# Mutating a minibinder against profilin

The target is profilin from land plants (Embryophyta).

Target sequence: MSWNAYVDDHLMAPFATGDTLTAAGIIGIDDQAMWAYSSKFPEMKPQEVKDIINAFEDSGPLAEKGLFLGGVKYLVVQGDPGVVIRGKKTQGGVTIKKTNMCLIIGLYDDPVTGGQCNSVVEKIGDYLCEQGF

Starting binder sequence: MNKLYKVFEEAIKNKDVKKLEELKEIFRELLDEDDAENLIDIIDVIIDLFKDEKEFKEAYKYFRKTGEKRFESLGKKYGLQ

This is the structural model for those sequences.
């Protein structure tokens, strides 16, 4: 399965409600490059990618300053150290799941819930971990 | 700032929208623009979460882990301890 198929066919697949994530993407940790992304995925600034990767080692800076994707601020409201970061804005949010090799990112807006986003992002991330990624 | 943190934390726990809106103005009066805006952003996000009990409980738990130290630091910065 290609990296684009993980985004287009799995992360962006409709929920039972008929709604989808707003955008999804996969970023390689070592090269800090987009491996795949949906059409609405924001243009990530290089520093935003670095800050996210560092947050899985030390969450302090993001907890203090906020999480930024494409210049949009999210408040970190949940996470598992080294595993997942979850951020919120009004009427939307983000889930970032880390594997050994990549970051799986889902962005959502109301009426999609954080629970729906967490479920699909973490499911794909867990699968990729099982495949050795 | 310890008293203010306790008022803020209790307003979140009780989903007290009126108190939370009042706290925005208090933060604007007490803190510089950047510090006030950070707390106001937290208030806006938390109020939005009241509509989803599961997400609210998880965010409240996370807020409690980080909030006391944030307000301790603000107290030192502004000489309010």
């Amino acid at each position: 399965m290609s990296w684009n198929a993980y985004v287009d066919d799995h992360l962006m697949a409709p929920f039972a409600t008929g709604d989808t994530l707003t955008a999804a993407g996969i970023i390689g940790i070592d090269d800090q490059a987009m491996w795949a992304y949906s059409s609405k995925f924001p243009e990530m600034k290089p520093q935003e990618v670095k800050d996210i990767i560092n947050a899985f080692e030390d969450s302090g800076p993001l907890a203090e300053k906020g999480l930024f994707l494409g210049g949009v601020k999210y408040l970190v409201v949940q996470g598992d150290p080294g595993v997942v970061i979850r951020g919120k804005k009004t009427q939307g949010g983000v889930t970032i799941k880390k594997t050994n090799m990549c970051l799986i990112i889902g962005l959502y807006d109301d009426p999609v819930t954080g629970g729906q986003c967490n479920s699909v992002v973490e499911k794909i991330g867990d699968y990729l971990c099982e495949q050795g990624f | 700032m310890n008293k203010l943190y306790k008022v803020f934390e209790e307003a979140i726990k009780n989903k007290d929208v009126k108190k939370l809106e009042e706290l925005k103005e208090i933060f604007r009066e007490l803190l510089d623009e950047d510090d006030a805006e950070n707390l106001i952003d937290i208030i806006d996000v938390i109020i939005d979460l009241f509509k989803d009990e599961k997400e609210f409980k998880e965010a409240y738990k996370y807020f409690r882990k980080t909030g006391e130290k944030r307000f301790e630091s603000l107290g030192k910065k502004y000489g309010l301890q």

Every structure described here, and every gain, loss or lack of change, is a computational estimate rather than a measurement.

## Step 1: D to R at position 52, R to N at position 70

In the starting design, our first baseline, loop residue D52 has no steady target contact, while R70 hydrogen-bonds to the backbone of target A63. The pair of mutations is predicted to be deleterious. No reliable pose emerges, but asparagine may be too short to reach that backbone.

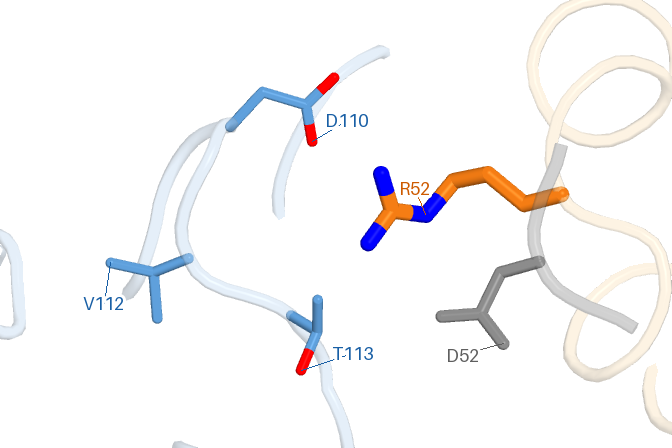
D to R at position 52 near target D110, V112 and T113, with the old side chain gray, the new one orange and target residues blue. These views use one predicted model apiece and draw its polar contacts as dashes; the text goes by what most predictions agree on, which may be fewer bonds.

## Step 2: D to N at position 48, E to Y at position 55, R to K at position 70

Binder D48 rests on target T90 and Q91, E55 forms a salt bridge with target K88, and R70 reaches target A63. Expected affinity falls sharply, so the baseline stays. The new contacts are uncertain; removing two acids near a target lysine plausibly weakens the attraction.

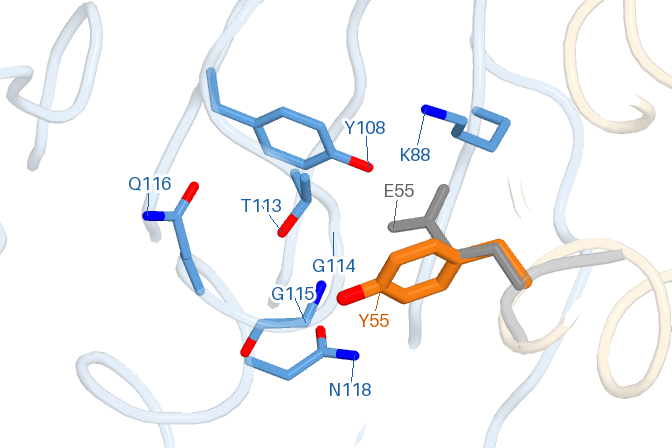
E to Y at position 55, overlaid on the baseline pose, near target K88 and G114.

## Step 3: V to F at position 45, D to H at position 52

Binder V45 sits against target L75, K88 and K89, whereas D52 has no regular partner. These mutations are expected to reduce affinity and are dropped. The variant cannot be placed confidently, perhaps because phenylalanine crowds the space valine occupies.

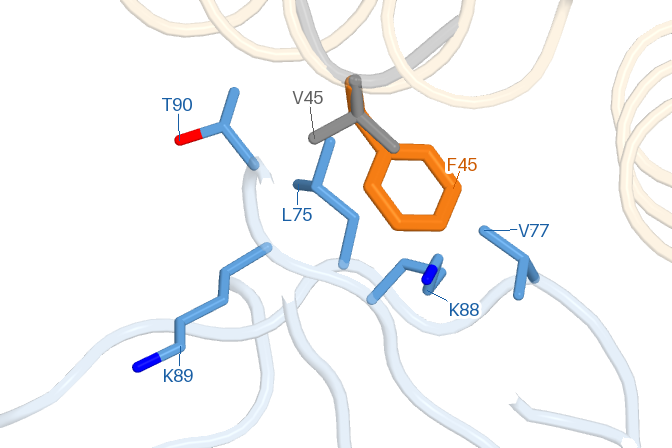
V to F at position 45, overlaid on the baseline pose, beside target L75, K88 and K89.

## Step 4: D to R at position 41, E to Y at position 58

Binder D41 pairs with target K73, and E58 leans on target Q78. The predicted effect is deleterious, leaving the baseline unchanged. The geometry is unresolved, though arginine facing a lysine would presumably turn attraction into repulsion.

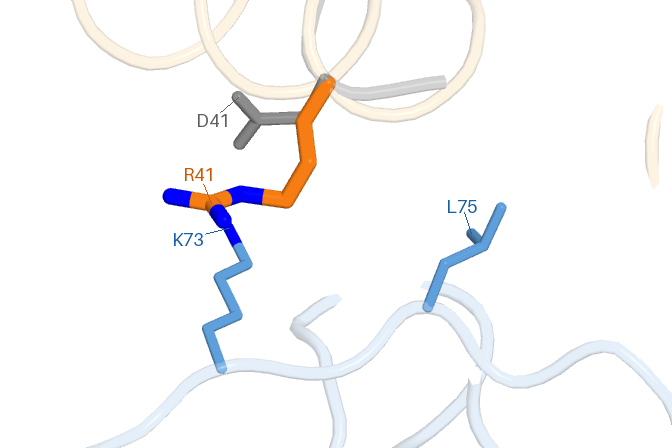
D to R at position 41, with target K73 and L75.

## Step 5: D to T at position 48, D to Y at position 52, Y to L at position 62

Binder D48 hydrogen-bonds to the backbone of target Q91, D52 is unengaged, and Y62 lies across target V76, V77 and Q78. This set is predicted to be strongly deleterious and is discarded. No convincing pose results; leucine may cover that strand less well than a flat ring.

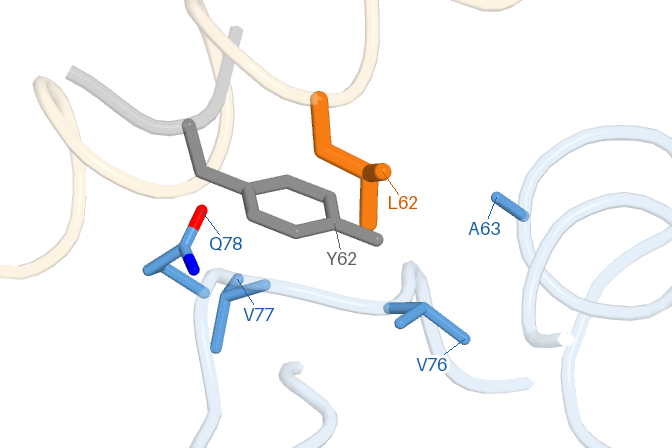
Y to L at position 62, with target V76, V77 and Q78.

## Step 6: V to S at position 45, D to S at position 52

Serines replace binder V45, which touches target L75, K88 and K89, and the unpaired D52. A large loss of affinity is expected, and neither is kept. The pose is doubtful, but a small polar residue probably sacrifices packing against the leucine and the lysines' hydrocarbon stems.

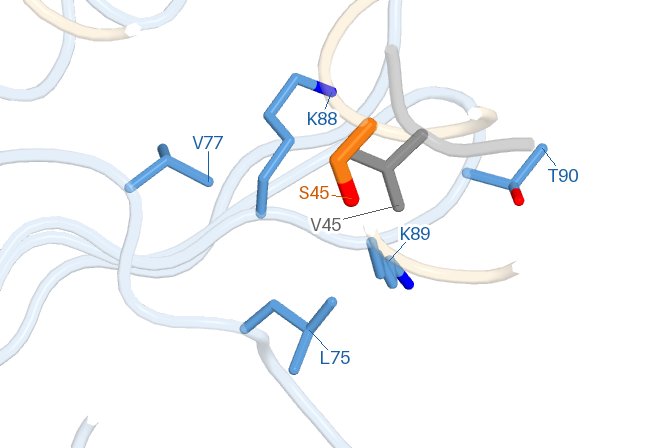
V to S at position 45, among target L75, K88 and K89.

## Step 7: V to I at position 45, K to V at position 51

Binder V45, next to target L75, gains a carbon, while K51, the salt-bridge partner of target D110, loses its charge. The combination is expected to reduce affinity, so the baseline holds. Without a dependable structure, either crowding or the missing charge could be responsible.

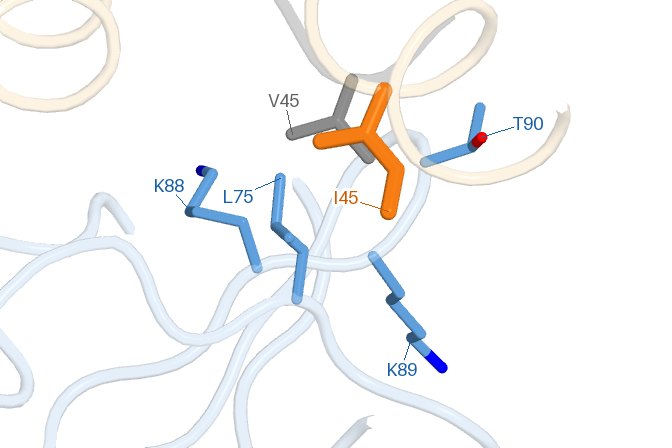
V to I at position 45, facing target L75, K88 and K89.

## Step 8: N to Y at position 38, E to K at position 55, A to S at position 59

Binder N38 hydrogen-bonds to target K73, E55 pairs with target K88, and A59 touches target V77. The prediction is strongly deleterious, and all three are set aside. New contacts cannot be assigned, although the introduced lysine could repel target K88, and serine may suit a valine neighbor poorly.

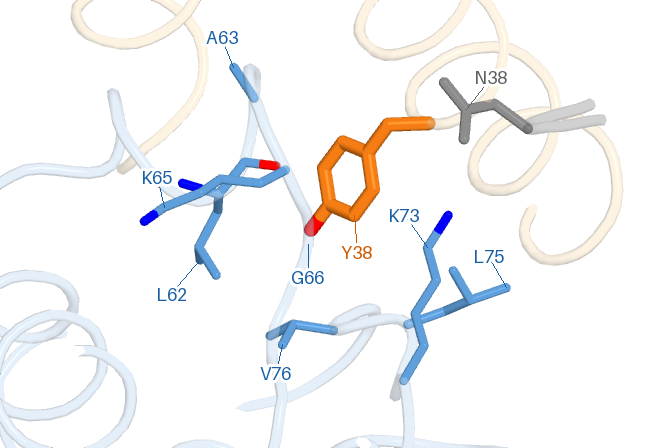
N to Y at position 38, near target K65, K73 and L75.

## Step 9: I to F at position 42, V to N at position 45, Y to G at position 62

Binder I42 and V45 share target L75, and Y62 covers target V76 through Q78. Mutating them together is expected to reduce affinity greatly, so the baseline stands. No trustworthy pose remains. Asparagine and glycine likely strip away nonpolar packing, and glycine may also loosen helix 4.

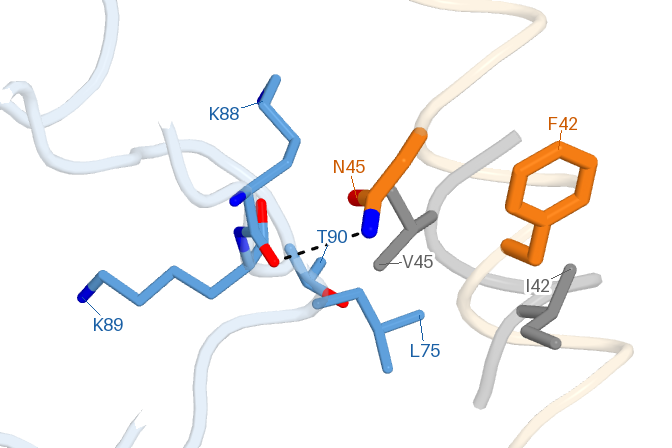
V to N at position 45 and I to F at position 42, with target L75 and K88.

## Step 10: E to R at position 55, E to R at position 58

These binder glutamates contact target K88 and Q78, respectively. Reversing both charges is predicted to be highly deleterious and is not carried forward. The placement is uncertain, but repulsion from target R86 and K88 is a reasonable explanation.

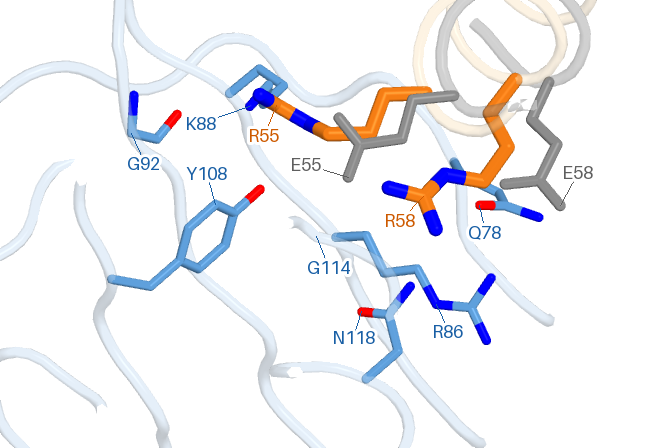
E to R at positions 55 and 58, overlaid on the baseline pose, near target Q78, R86 and K88.

## Step 11: D to E at position 48, E to K at position 58

Binder D48 meets target T90 and Q91, close to the like-charged target D110, while E58 touches target Q78. Predicted affinity drops, and the baseline is retained. With no clear pose, I can only suggest that the longer acid fits poorly or that the lysine meets positive charge.

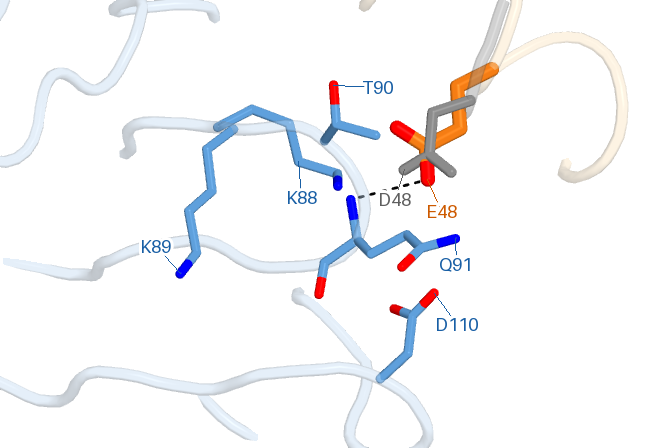
D to E at position 48, with target T90, Q91 and D110.

## Step 12: V to Q at position 45, E to H at position 55, Y to H at position 62

Binder V45 and Y62 cover the target strand from L75 to Q78, and E55 engages target K88 and G114. The trio is predicted to be severely deleterious and is rejected. Its contacts are unresolved; more polar residues at 45 and 62 probably match this largely hydrophobic strand badly.

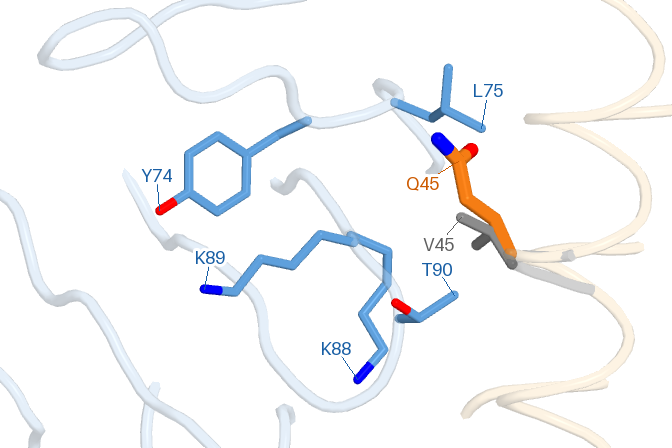
V to Q at position 45, overlaid on the baseline pose, beside target L75, K88 and K89.

## Step 13: N to Q at position 38, F to L at position 63, S to K at position 73

Binder N38 hydrogen-bonds to target K73, while F63 and S73, both on helix 4, make no steady target contact. These mutations are predicted to be beneficial, and the variant becomes the baseline.

Binder L63 now nestles against target L75 and V77, and the binder's new K73 forms a salt bridge with target E64. Binder Q38 only grazes target E64, K65 and K73. Meanwhile, target K88 switches its salt bridge from binder E55 to D48. The added packing and charge pair plausibly outweigh the lost hydrogen bond, although no mutation is tested alone.

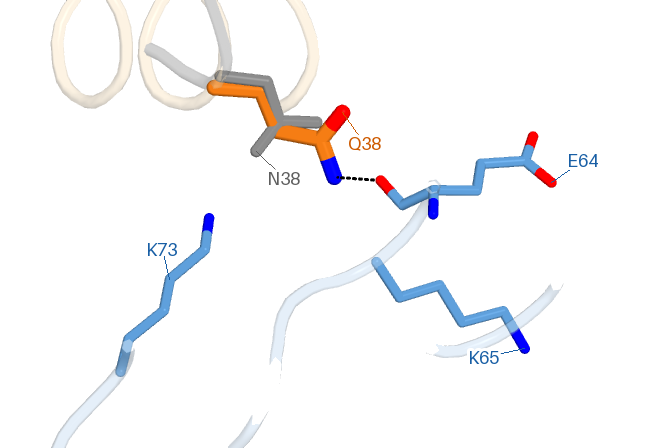
N to Q at position 38, with target E64, K65 and K73.

## Step 14: Q to N at position 38, L to F at position 49

Binder Q38, which brushes target E64, K65 and K73, reverts to asparagine, and L49, which lies against target K88, becomes aromatic. The pair is expected to enhance affinity greatly and joins L63 and K73 in a new baseline.

Binder N38 recovers its hydrogen bond to target K73, and F49 reaches target V77 as well as K88. Elsewhere in the binder, I46 meets target L75, D52 forms a salt bridge with target K88, and E55 settles against target G114. Binder D41 loses its salt bridge to target K73, and R70 loses a hydrogen bond to the backbone of target E64. The ring probably extends the hydrophobic contact, but its contribution cannot be separated from the asparagine's.

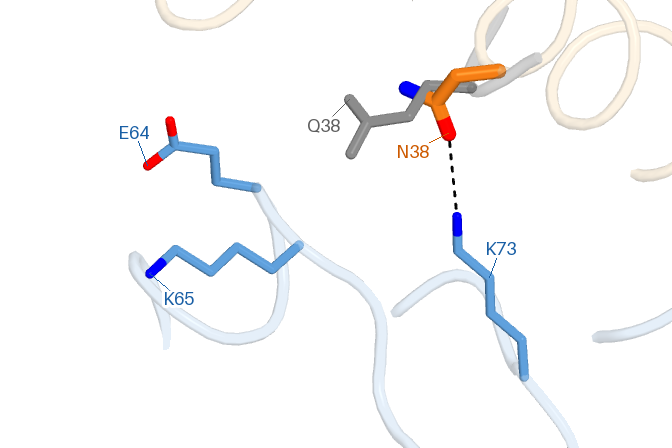
Q to N at position 38, with target E64, K65 and K73.

## Step 15: V to I at position 45, D to E at position 52, A to P at position 59

Binder V45 contacts target L75, K88 and K89, D52 now pairs with target K88, and A59 touches target V77. The result is predicted to be strongly deleterious, so the step 14 baseline stays. No reliable pose is found. Proline may distort helix 4, and either longer side chain could add strain.

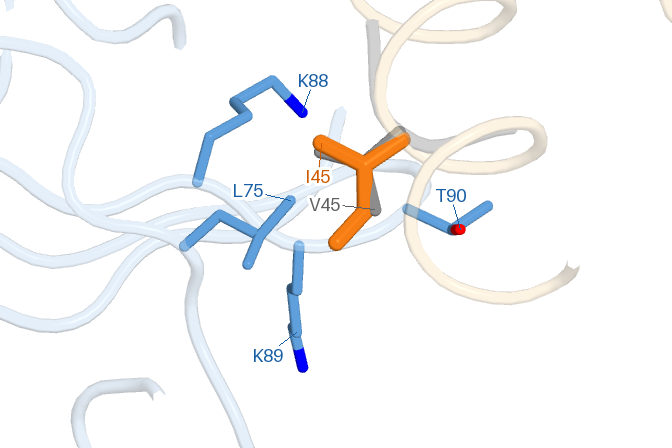
V to I at position 45, near target L75, K88 and T90.

## Step 16: D to G at position 44, E to Q at position 55, E to P at position 58

Binder D44 skims target T90, E55 rests on target G114 and G115, and E58 forms a salt bridge with target R86. Affinity is expected to fall steeply, and the mutations are discarded. The contacts are unclear, but glycine and proline likely destabilize their helices, and proline cannot pair with arginine.

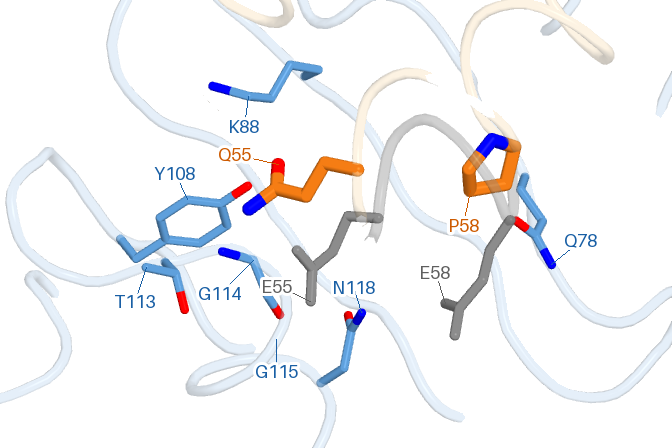
E to Q at position 55 and E to P at position 58, near target Q78, G114 and G115.

## What the predictions favor against profilin

The best design comes from step 14 and is predicted to bind far better than the start, with a confidently modelled interface. It carries L to F at position 49, F to L at position 63 and S to K at position 73.

Final binder sequence: MNKLYKVFEEAIKNKDVKKLEELKEIFRELLDEDDAENLIDIIDVIIDFFKDEKEFKEAYKYLRKTGEKRFEKLGKKYGLQ

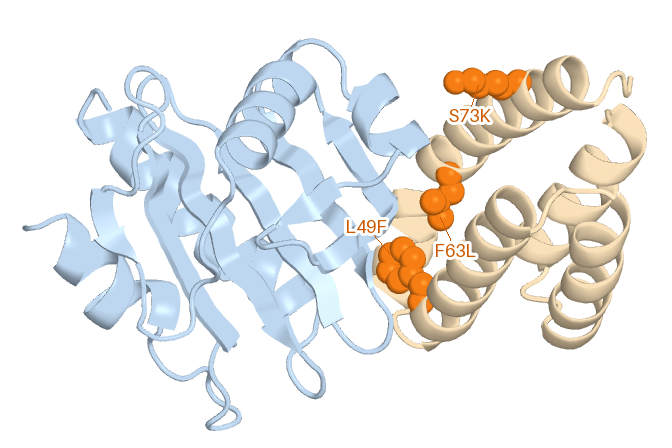
The final complex, with the target pale blue, the binder pale orange and side chains that differ from the start as orange spheres.

The predictions favor a hydrophobic center over target L75 and V77, built from binder I42, V45, I46 and F49 on helix 3 and A59, Y62 and L63 on helix 4. It combines rings at 49 and 62 with compact side chains at 45 and 59. Every variant replacing V45 fares worse, though always alongside other mutations.

Around that center, they favor complementary charges: binder D48 and D52 for target K88, binder E58 for target R86, binder K51 for target D110, and binder K73 for target E64. Binder N38 hydrogen-bonds to target K73, while binder E55 and R70 hydrogen-bond to the target backbone.

As far as combined mutations can show, the changes to avoid in the binder are positive charge at 41, 55 or 58, polar or bulkier residues at 45, loss of the tyrosine at 62, and proline or glycine within the interface helices.